The target was a DUF6841 domain-containing protein from Curtobacterium.

Target sequence: MHDISHTTRPTAELTEWFFDDYLPAWTGAALRDDPAFIGAYWASPLWVGDDHGAATLMPDDNAVRQWAAGTFARLRDSGYARTEVLDRRVVAHTTNGGTVEVLWSRVRHDGTEIERLAVHFTVMRTQAGIRAVAIQALGTDASTL

Starting antibody Fv, numbered sequentially along each chain: VH: QVQLQESGPGLVKPSETLSLTCTVSGFTHKNYFDHWVRQAPGKGLEWLGVIDSLEITFYNTPFTSRLTISVDTSKNQFSLKLSSVTAADTAVYYCARNGGQGFDHWGQGTLVTVSS VL: EIVLTQSPDFQSVTPKEKVTITCRASQSVRGSLHWYQQKPDQSPKLLIKHASILLSGIPSRFSGSGSGTDFTLTINSLEAEDAATYYCQQSYDSPQTFGQGTKLEIK

This is the structural model for those sequences.
């Protein structure tokens, strides 16, 4: 097993991509209702899963954009204002990919909580750049991973 | 370093409008929530309302007809106006700003007394 | 509106002992419950957010637990500087509300 301290550059790159680029962009796009942004961050094909039924395959960019549009509509109807990150764990498995685990609270414009999710992203460097390739989400009351 | 400072008159006559301003410095996040909370002498904390960074407001139920919270983003300030005040509105008024949940940044508070 | 009821309202406590303060919500607030300390003539200070997350700079003798409707703030090995009033606050539903407060005095 590698000592994680010797692989910190790839982990730092994933952390910056997710928390300094992807997550702010997601929030901005959700507030503007701009689901087209998602293609810069999510690959197709993409597997998405939760605790309900079998995982869903998003086979192409249009399916991914439609899923983002549906998510933005639901969050807008709930009064979504921003995402508060409660905990995170990032591991680079290779120089070209890893996982981002995140626990977050989605917060309304009145400062109250819409939902709390533990989310697992499989992230890979593709020919088009760094992209999420599989995403799993779980509702939770926890404040730590 | 985040700092909040309330300012405004400490004495207001009954039936008039209480007006306070909170000046914020050192806060760098783009999305935030600005709150007003008050505390009557010897009593507990009472949340009055919130305005977010997109200027969307929510007020506690007893105050919906009397309370206005507004922002001046050019001065990094937000304000409270409470109309038709009575002695029951005598309290220390706090401003607070957070980026998520839980009020992690508070002003020092200002006592406003409603008296003839 | 969600009512938060704290127990006890007042407690006179001996230094070095363990203190437990409870907060009960009239309906579930899930994990969106926060604890504050307020010393005389000072602003409230956030100690714990989301039931159990201790804020940076807060002594490790403070801890929080609970979810849903029943929450606890614990002070292990109480110190004289902990004499203050403690409030719980929920951010699950609007309007946001505070408990009535628990005043701790040191003997």
């Amino acid at each position: 097993m590698h000592d994680i301290s010797h692989t910190t550059r790839p982990t730092a790159e994933l952390t910056e991509w997710f928390f300094d680029d992807y997550l702010p962009a997601w929030t901005g796009a959700a507030l503007r209702d701009d689901p087209a942004f998602i293609g810069a961050y999510w690959a197709s094909p993409l597997w998405v899963g939760d605790d309900h039924g079998a995982a869903t395959l998003m086979p192409d960019d249009n399916a991914v954009r439609q899923w983002a549009a549906g998510t933005f509509a639901r969050l807008r109807d709930s009064g979504y204002a921003r995402t508060e990150v409660l905990d995170r764990r990032v591991v680079a498995h290779t120089t070209n990919g890893g996982t981002v685990e995140v626990l977050w609270s989605r917060v309304r414009h009145d400062g109250t909580e819409i939902e709390r999710l533990a989310v697992h992203f499989t992230v890979m460097r593709t020919q088009a750049g760094i992209r999420a390739v599989a995403i799993q989400a779980l509702g939770t009351d926890a404040s730590t991973l | 370093q985040v700092q909040l400072q309330e300012s405004g008159p400490g004495l207001v006559k009954p039936s008039e409008t209480l007006s306070l301003t909170c000046t914020v410095s050192g806060f760098t996040h783009k999305n935030y929530f600005d709150h007003w909370v008050r505390q009557a002498p010897g009593k507990g904390l009472e949340w009055l309302g919130v305005i977010d960074s997109l200027e969307i407001t929510f007020y506690n139920t007893p105050f919906t007809s009397r309370l206005t919270i507004s922002v001046d983003t050019s001065k990094n300030q937000f304000s409270l106006k409470l109309s038709s005040v009575t002695a029951a509105d005598t309290a220390v008024y706090y401003c607070a700003r957070n980026g998520g949940q839980g009020f992690d940044h508070w002003g020092q508070g200002t006592l406003v007394t409603v008296s003839s | 509106e969600i009512v938060l009821t704290q127990s006890p309202d007042f407690q006179s406590v001996t230094p070095k002992e363990k203190v437990t303060i409870t907060c009960r919500a009239s309906q579930s607030v899930r994990g969106s419950l926060h604890w504050y300390q307020q010393k005389p003539d000072q602003s409230p200070k956030l100690l714990i957010k989301h039931a159990s997350i201790l804020l940076s700079g807060i002594p490790s003798r403070f801890s929080g637990s609970g979810s849903g409707t029943d929450f606890t703030l614990t002070i292990n090995s109480l110190e004289a500087e902990d004499a203050a009033t403690y409030y719980c606050q929920q951010s699950y539903d609007s309007p946001q509300t505070f408990g009535q407060g628990t005043k701790l005095e040191i003997k």

All structures and binding outcomes here were predicted from computer models of the interface, not measured.

The first trial swapped heavy Asn31 to Tyr in CDR-H1, and predicted binding got better. The asparagine had rested against target Arg82 alone. Tyrosine kept that contact and also reached Thr27 and Leu31 on a target helix, although light Ser52 lost a hydrogen bond to target Ser143. The larger ring probably helped by covering surface that asparagine could not reach. This design became the reference, the best so far and the base for the next swap.

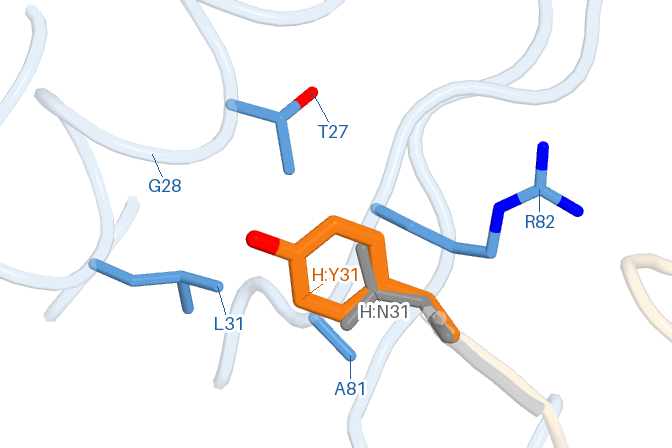
Heavy Asn31 to Tyr, with the old side chain in gray, the new one in orange, and target residues including Thr27, Leu31 and Arg82 in blue. Throughout, dashed lines are the polar contacts of just the one model drawn; the description keeps to bonds found in a majority of the models.

After heavy Gly99 to Pro in CDR-H3 and light Asp93 to Ser in CDR-L3, the binder was predicted to hold on more tightly than the reference. The contacts did not explain why: heavy position 99 kept its backbone hydrogen bond to target Arg82, and light position 93 still only grazed target Thr112. Proline may have stiffened its loop, or losing a negative charge may have helped near an acidic stretch of the target. Neither swap was tested alone, and both were carried forward.

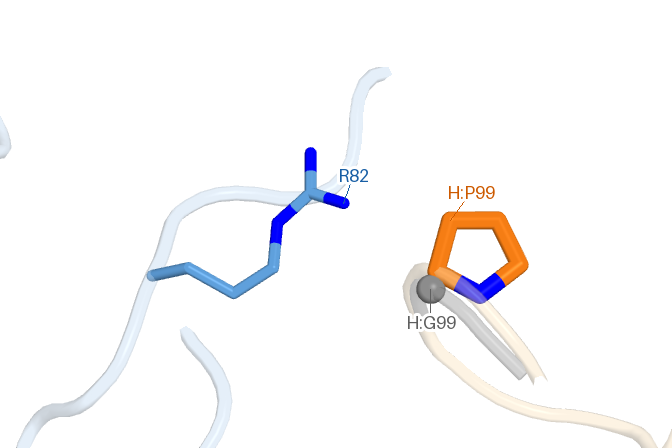
Heavy Gly99 to Pro beside target Arg82.

Next came light Ser91 to Thr in CDR-L3, and the computed verdict was neutral. Both residues made the same backbone-to-backbone hydrogen bond with target Glu113. That bond did not involve the side chain, which was probably why an extra methyl group mattered little. The reference kept its serine.

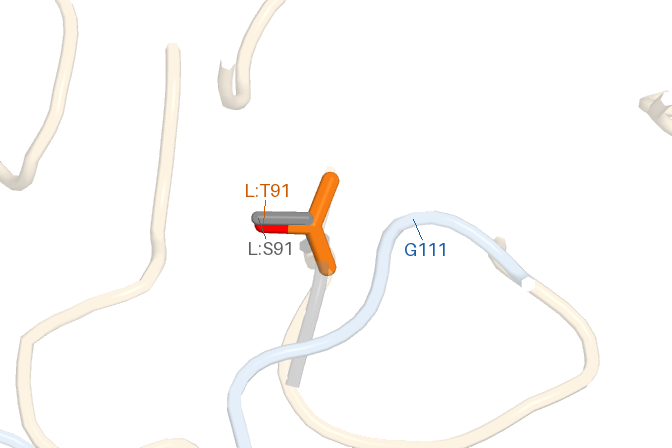
Light Ser91 to Thr near target Gly111.

Swapping light Ser32 to Arg in CDR-L1 was expected to make binding much weaker. Serine had hydrogen-bonded to target Glu113 and Arg116. Arginine formed salt bridges with target Glu84 and Glu113, plus hydrogen bonds to target Ser105 and the Gly111 backbone, but it also brought a positive charge close to target Arg116. Light Gly31 and light Ser91 lost their backbone bonds to the target as well. Crowding and repulsion seemed to outweigh the new contacts, and the swap was dropped.

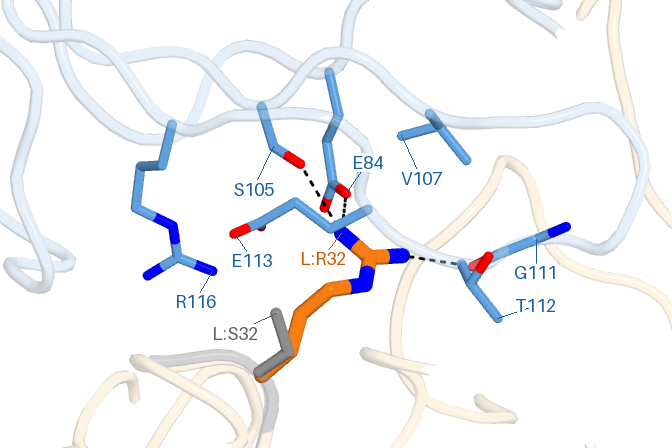
Light Ser32 to Arg among target Glu84, Ser105, Glu113 and Arg116.

For light Gly31 to Glu, one position earlier, the predicted effect was strongly unfavorable. The glycine backbone had hydrogen-bonded to target Arg116. Glutamate instead lay against target Asp141 and Ala142 and bonded to target Ser143. Meanwhile, light Ser32 lost its own bond to target Arg116, and light Arg30 lost one to the target Thr140 backbone. The new contacts were apparently a poor trade for the loop's hold on that target arginine, so glycine stayed.

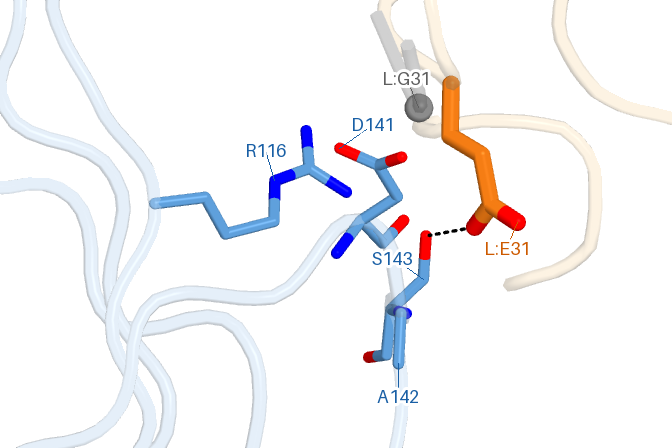
Light Gly31 to Glu with target Arg116, Asp141, Ala142 and Ser143.

With light Tyr92 to Lys in CDR-L3, the modelled complex seemed more tightly bound. Neither residue did more than brush target Arg108, Thr112 and Glu113, but other contacts shifted. Light Arg30 gave up its bond to target Thr140 and its salt bridge with target Asp141, taking up a salt bridge with target Glu113 and a bond to the target Ile114 backbone. Light Gln96 gained packing against target Thr112, while light His50 lost packing against target Arg116. The benefit may therefore have been indirect. This variant became the reference.

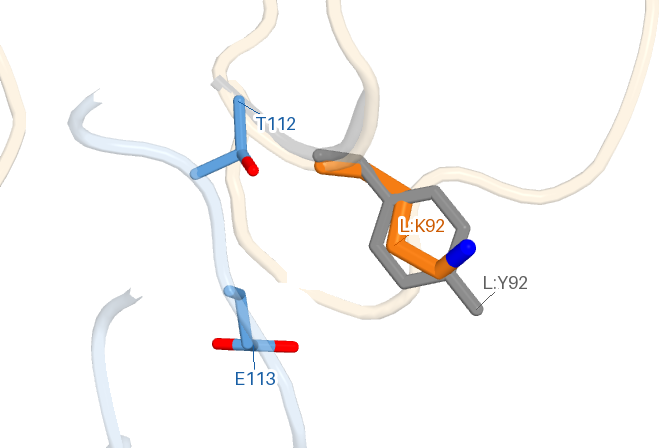
Light Tyr92 to Lys next to target Thr112 and Glu113.

When it came to heavy Gln101 to Ala in CDR-H3, paired with light Ser91 to Thr, predicted binding got far worse. Glutamine had used its side chain to hydrogen-bond with target Glu84 and Ser105 and to lean on target Val107, all in strands. Alanine retained only the backbone bond to target Glu84. Light Thr91 kept its backbone bond, though light Arg30 lost its bridge to target Glu113. Since the threonine had been neutral on an earlier reference, removing the glutamine was the likely cause. Neither swap was kept.

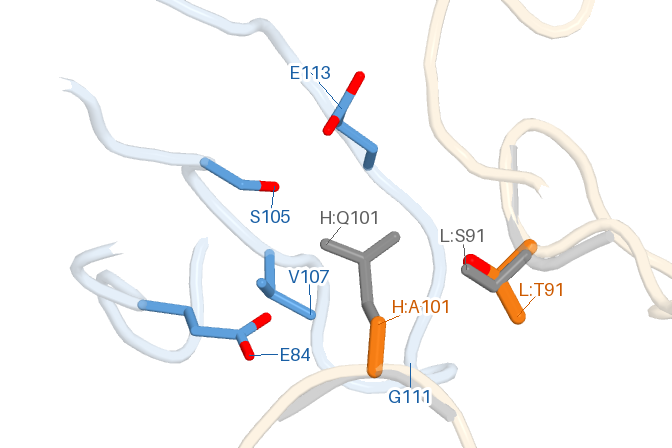
Heavy Gln101 to Ala and light Ser91 to Thr, with target Glu84, Ser105, Val107 and Glu113.

After heavy Tyr31 to Glu, the modelled binder held on about as tightly as the reference. Tyrosine's packing against target Thr27, Leu31 and Arg82 gave way to a salt bridge with that arginine, and heavy Leu54 lost touch with target Leu31. Charge pairing apparently made up for the lost packing, suggesting two workable chemistries at this position. Tyrosine remained in the reference.

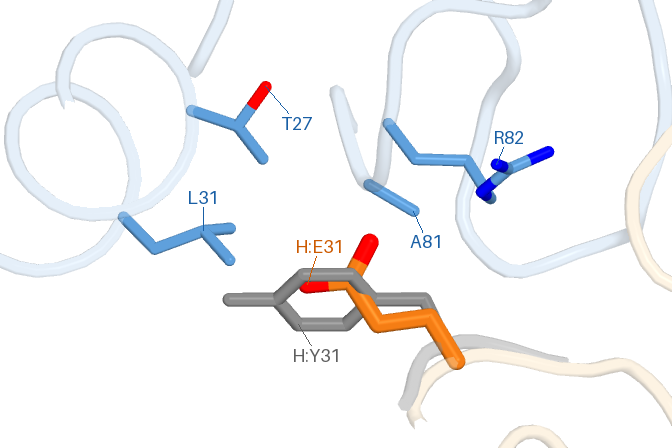
Heavy Tyr31 to Glu with target Thr27, Leu31, Ala81 and Arg82.

The following trial combined heavy Pro99 to Asp with heavy Gly100 to Arg in CDR-H3, and the computed verdict was a loss. Aspartate preserved the backbone bond to target Arg82. Where glycine had only skimmed the surface, the new arginine pressed against target Glu84 and sat near the like charge of target Arg82. Heavy Tyr31 and heavy Leu54 also lost contacts with the target helix. Repulsion, added bulk or the missing proline could each have contributed, and the pair was discarded.

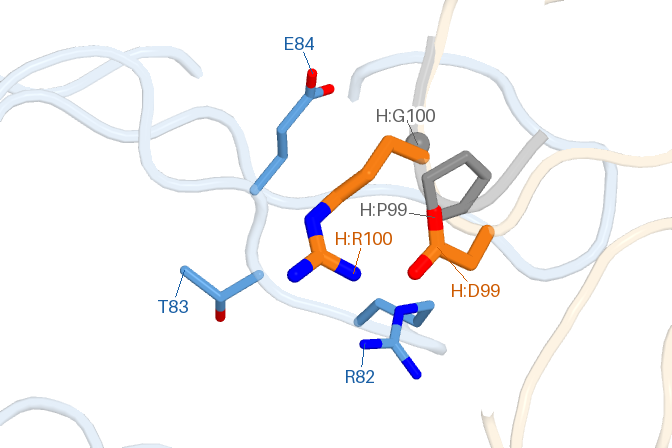
Heavy Pro99 to Asp and heavy Gly100 to Arg beside target Arg82, Thr83 and Glu84.

Introducing heavy Phe33 to Ile in CDR-H1 along with light Arg30 to Tyr in CDR-L1 was expected to weaken binding greatly. The phenylalanine ring had spanned target Ala81, Arg82, Val107, His109 and Gly111, whereas isoleucine hardly reached the surface. Light Tyr30 still rested on target Asp141 but lacked arginine's links to target Glu113 and Ile114, although light Lys92 picked up a salt bridge with that glutamate. Both swaps removed plausible anchors, so the blame could not be divided. Both were left out.

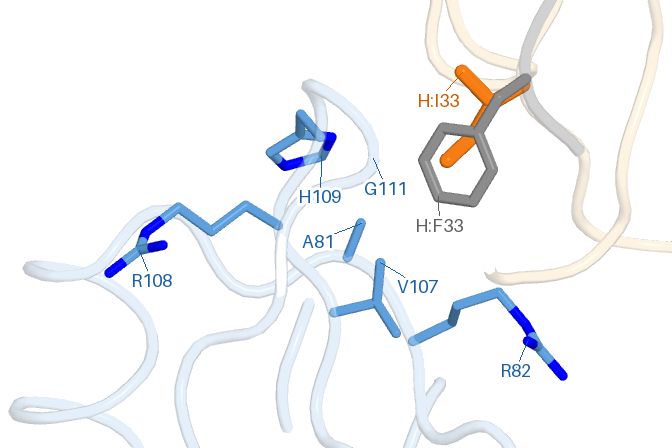
Heavy Phe33 to Ile amid target Ala81, Arg82, Val107, His109 and Gly111.

For heavy Asp52 to Ser in CDR-H2, the computed effect on binding was strongly unfavorable. Serine still touched and hydrogen-bonded to target His109, as aspartate had. Elsewhere, heavy Leu54 gained contact with that histidine, and light Gly31 lost its bond to target Arg116. These changes did not readily explain so large a drop, though a carboxylate may have been a better partner for histidine than a hydroxyl. Aspartate was retained.

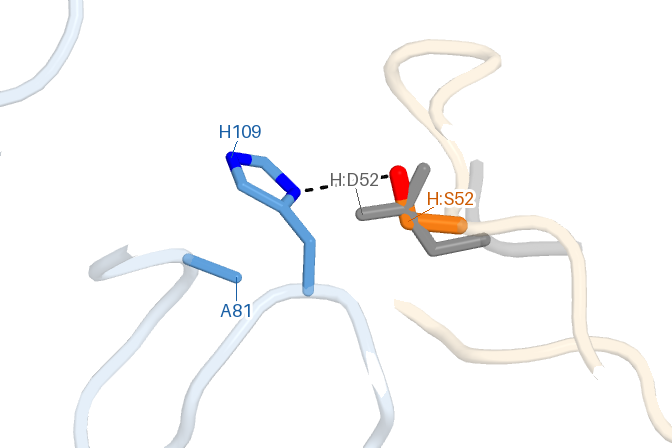
Heavy Asp52 to Ser with target Ala81 and His109.

With light Lys92 to His, the predicted complex seemed more loosely bound. Histidine, like lysine, made only glancing contact with target Arg108, Thr112 and Glu113. However, light Arg30 switched from target Glu113 and Ile114 back to target Thr140 and Asp141, and light Ser32 lost its bond to target Arg116. Both ring-bearing residues tried here thus went with the same arrangement of light Arg30, supporting an indirect role for lysine, which stayed.

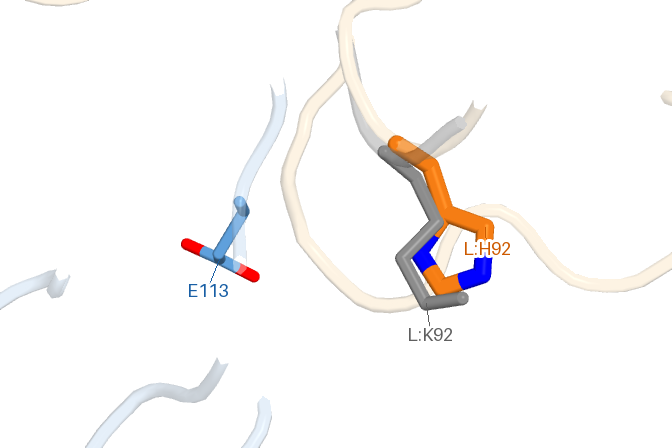
Light Lys92 to His near target Glu113.

As for heavy Gly100 to Ile together with light Ile53 to Tyr in CDR-L2, predicted binding got worse. Heavy Ile100 settled against target Glu84 and Val107, which glycine had only grazed. Yet heavy Tyr31 lost target Thr27 and Leu31, and heavy Phe33 lost target Ala81, hinting that the bulk had displaced CDR-H1. Light Ile53 had rested on target Ser143, while tyrosine found no lasting contact. Either swap could have been responsible, and neither was adopted.

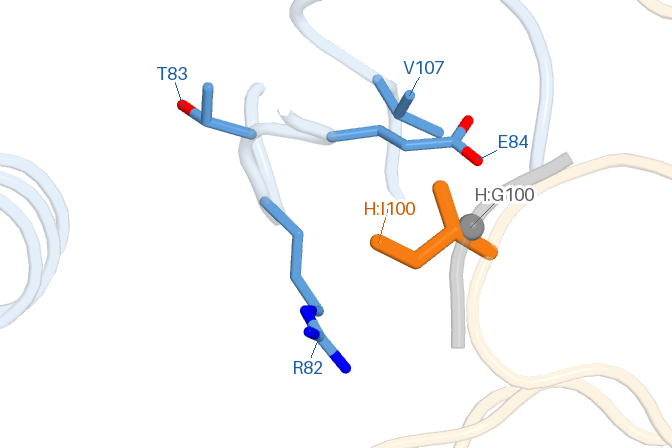
Heavy Gly100 to Ile with target Arg82, Thr83, Glu84 and Val107.

After light Ile53 to Tyr alone, the binder was predicted to hold on more loosely than the reference. Packing against target Ser143 dwindled to faint contact with it and target Thr144. Light Ser52 gained a bond to target Ser143, but light Arg30 traded its bridge to target Glu113 for one to target Asp141, and light Ser32 lost target Arg116. The ring probably fitted this loop less well than isoleucine, and it was dropped. Because it hurt by itself, the previous loss could not be pinned on heavy Ile100.

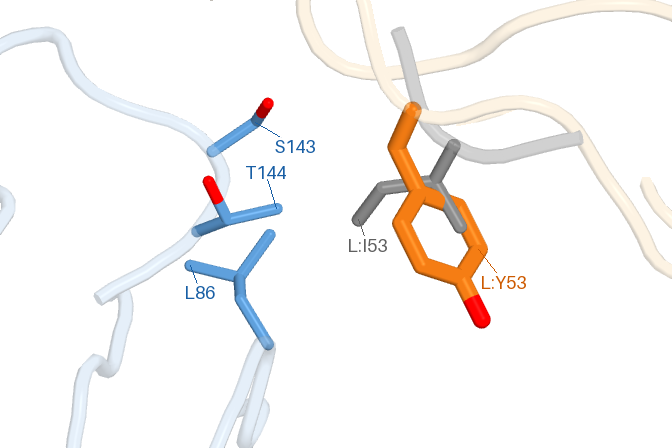
Light Ile53 to Tyr beside target Leu86, Ser143 and Thr144.

The best design overall carried heavy Asn31 to Tyr, heavy Gly99 to Pro, light Tyr92 to Lys and light Asp93 to Ser. It was predicted to bind far better than the start, with a confidently modelled interface.

Final sequence: VH: QVQLQESGPGLVKPSETLSLTCTVSGFTHKYYFDHWVRQAPGKGLEWLGVIDSLEITFYNTPFTSRLTISVDTSKNQFSLKLSSVTAADTAVYYCARNPGQGFDHWGQGTLVTVSS VL: EIVLTQSPDFQSVTPKEKVTITCRASQSVRGSLHWYQQKPDQSPKLLIKHASILLSGIPSRFSGSGSGTDFTLTINSLEAEDAATYYCQQSKSSPQTFGQGTKLEIK

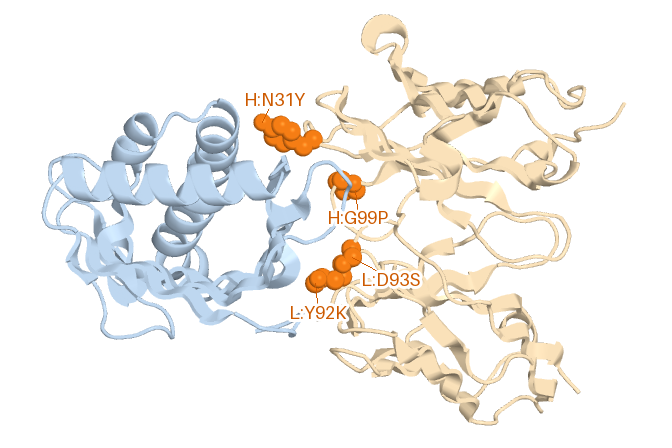
The whole final complex, with the target in pale blue, the binder in pale orange, and side chains that differ from the start as orange spheres.

On the heavy chain, the predictions favored Asp52 against target His109 and, judging from paired swaps, a long polar Gln101 at target Glu84 and Ser105 and an aromatic Phe33 over target Arg82 and Val107. Heavy position 31 did equally well with tyrosine for packing or glutamate for charge pairing. Heavy Val50, Ile56 and Phe58 covered target His109 and Asp110, and light Lys49 and His50 engaged target Glu84, but none of these was varied.

On the light chain, the predictions favored small Gly31 and Ser32 by target Arg116, an aliphatic Ile53 on target Ser143, and Lys92 alongside an Arg30 that bridged to target Glu113. They argued against large charged residues at light positions 31 and 32, rings at light positions 53 and 92, and, less certainly, trimming the heavy-chain anchors or crowding positive charge against target Arg82 or Arg116. New contacts tended not to pay when they cost the light chain its hydrogen bonds to target Arg116.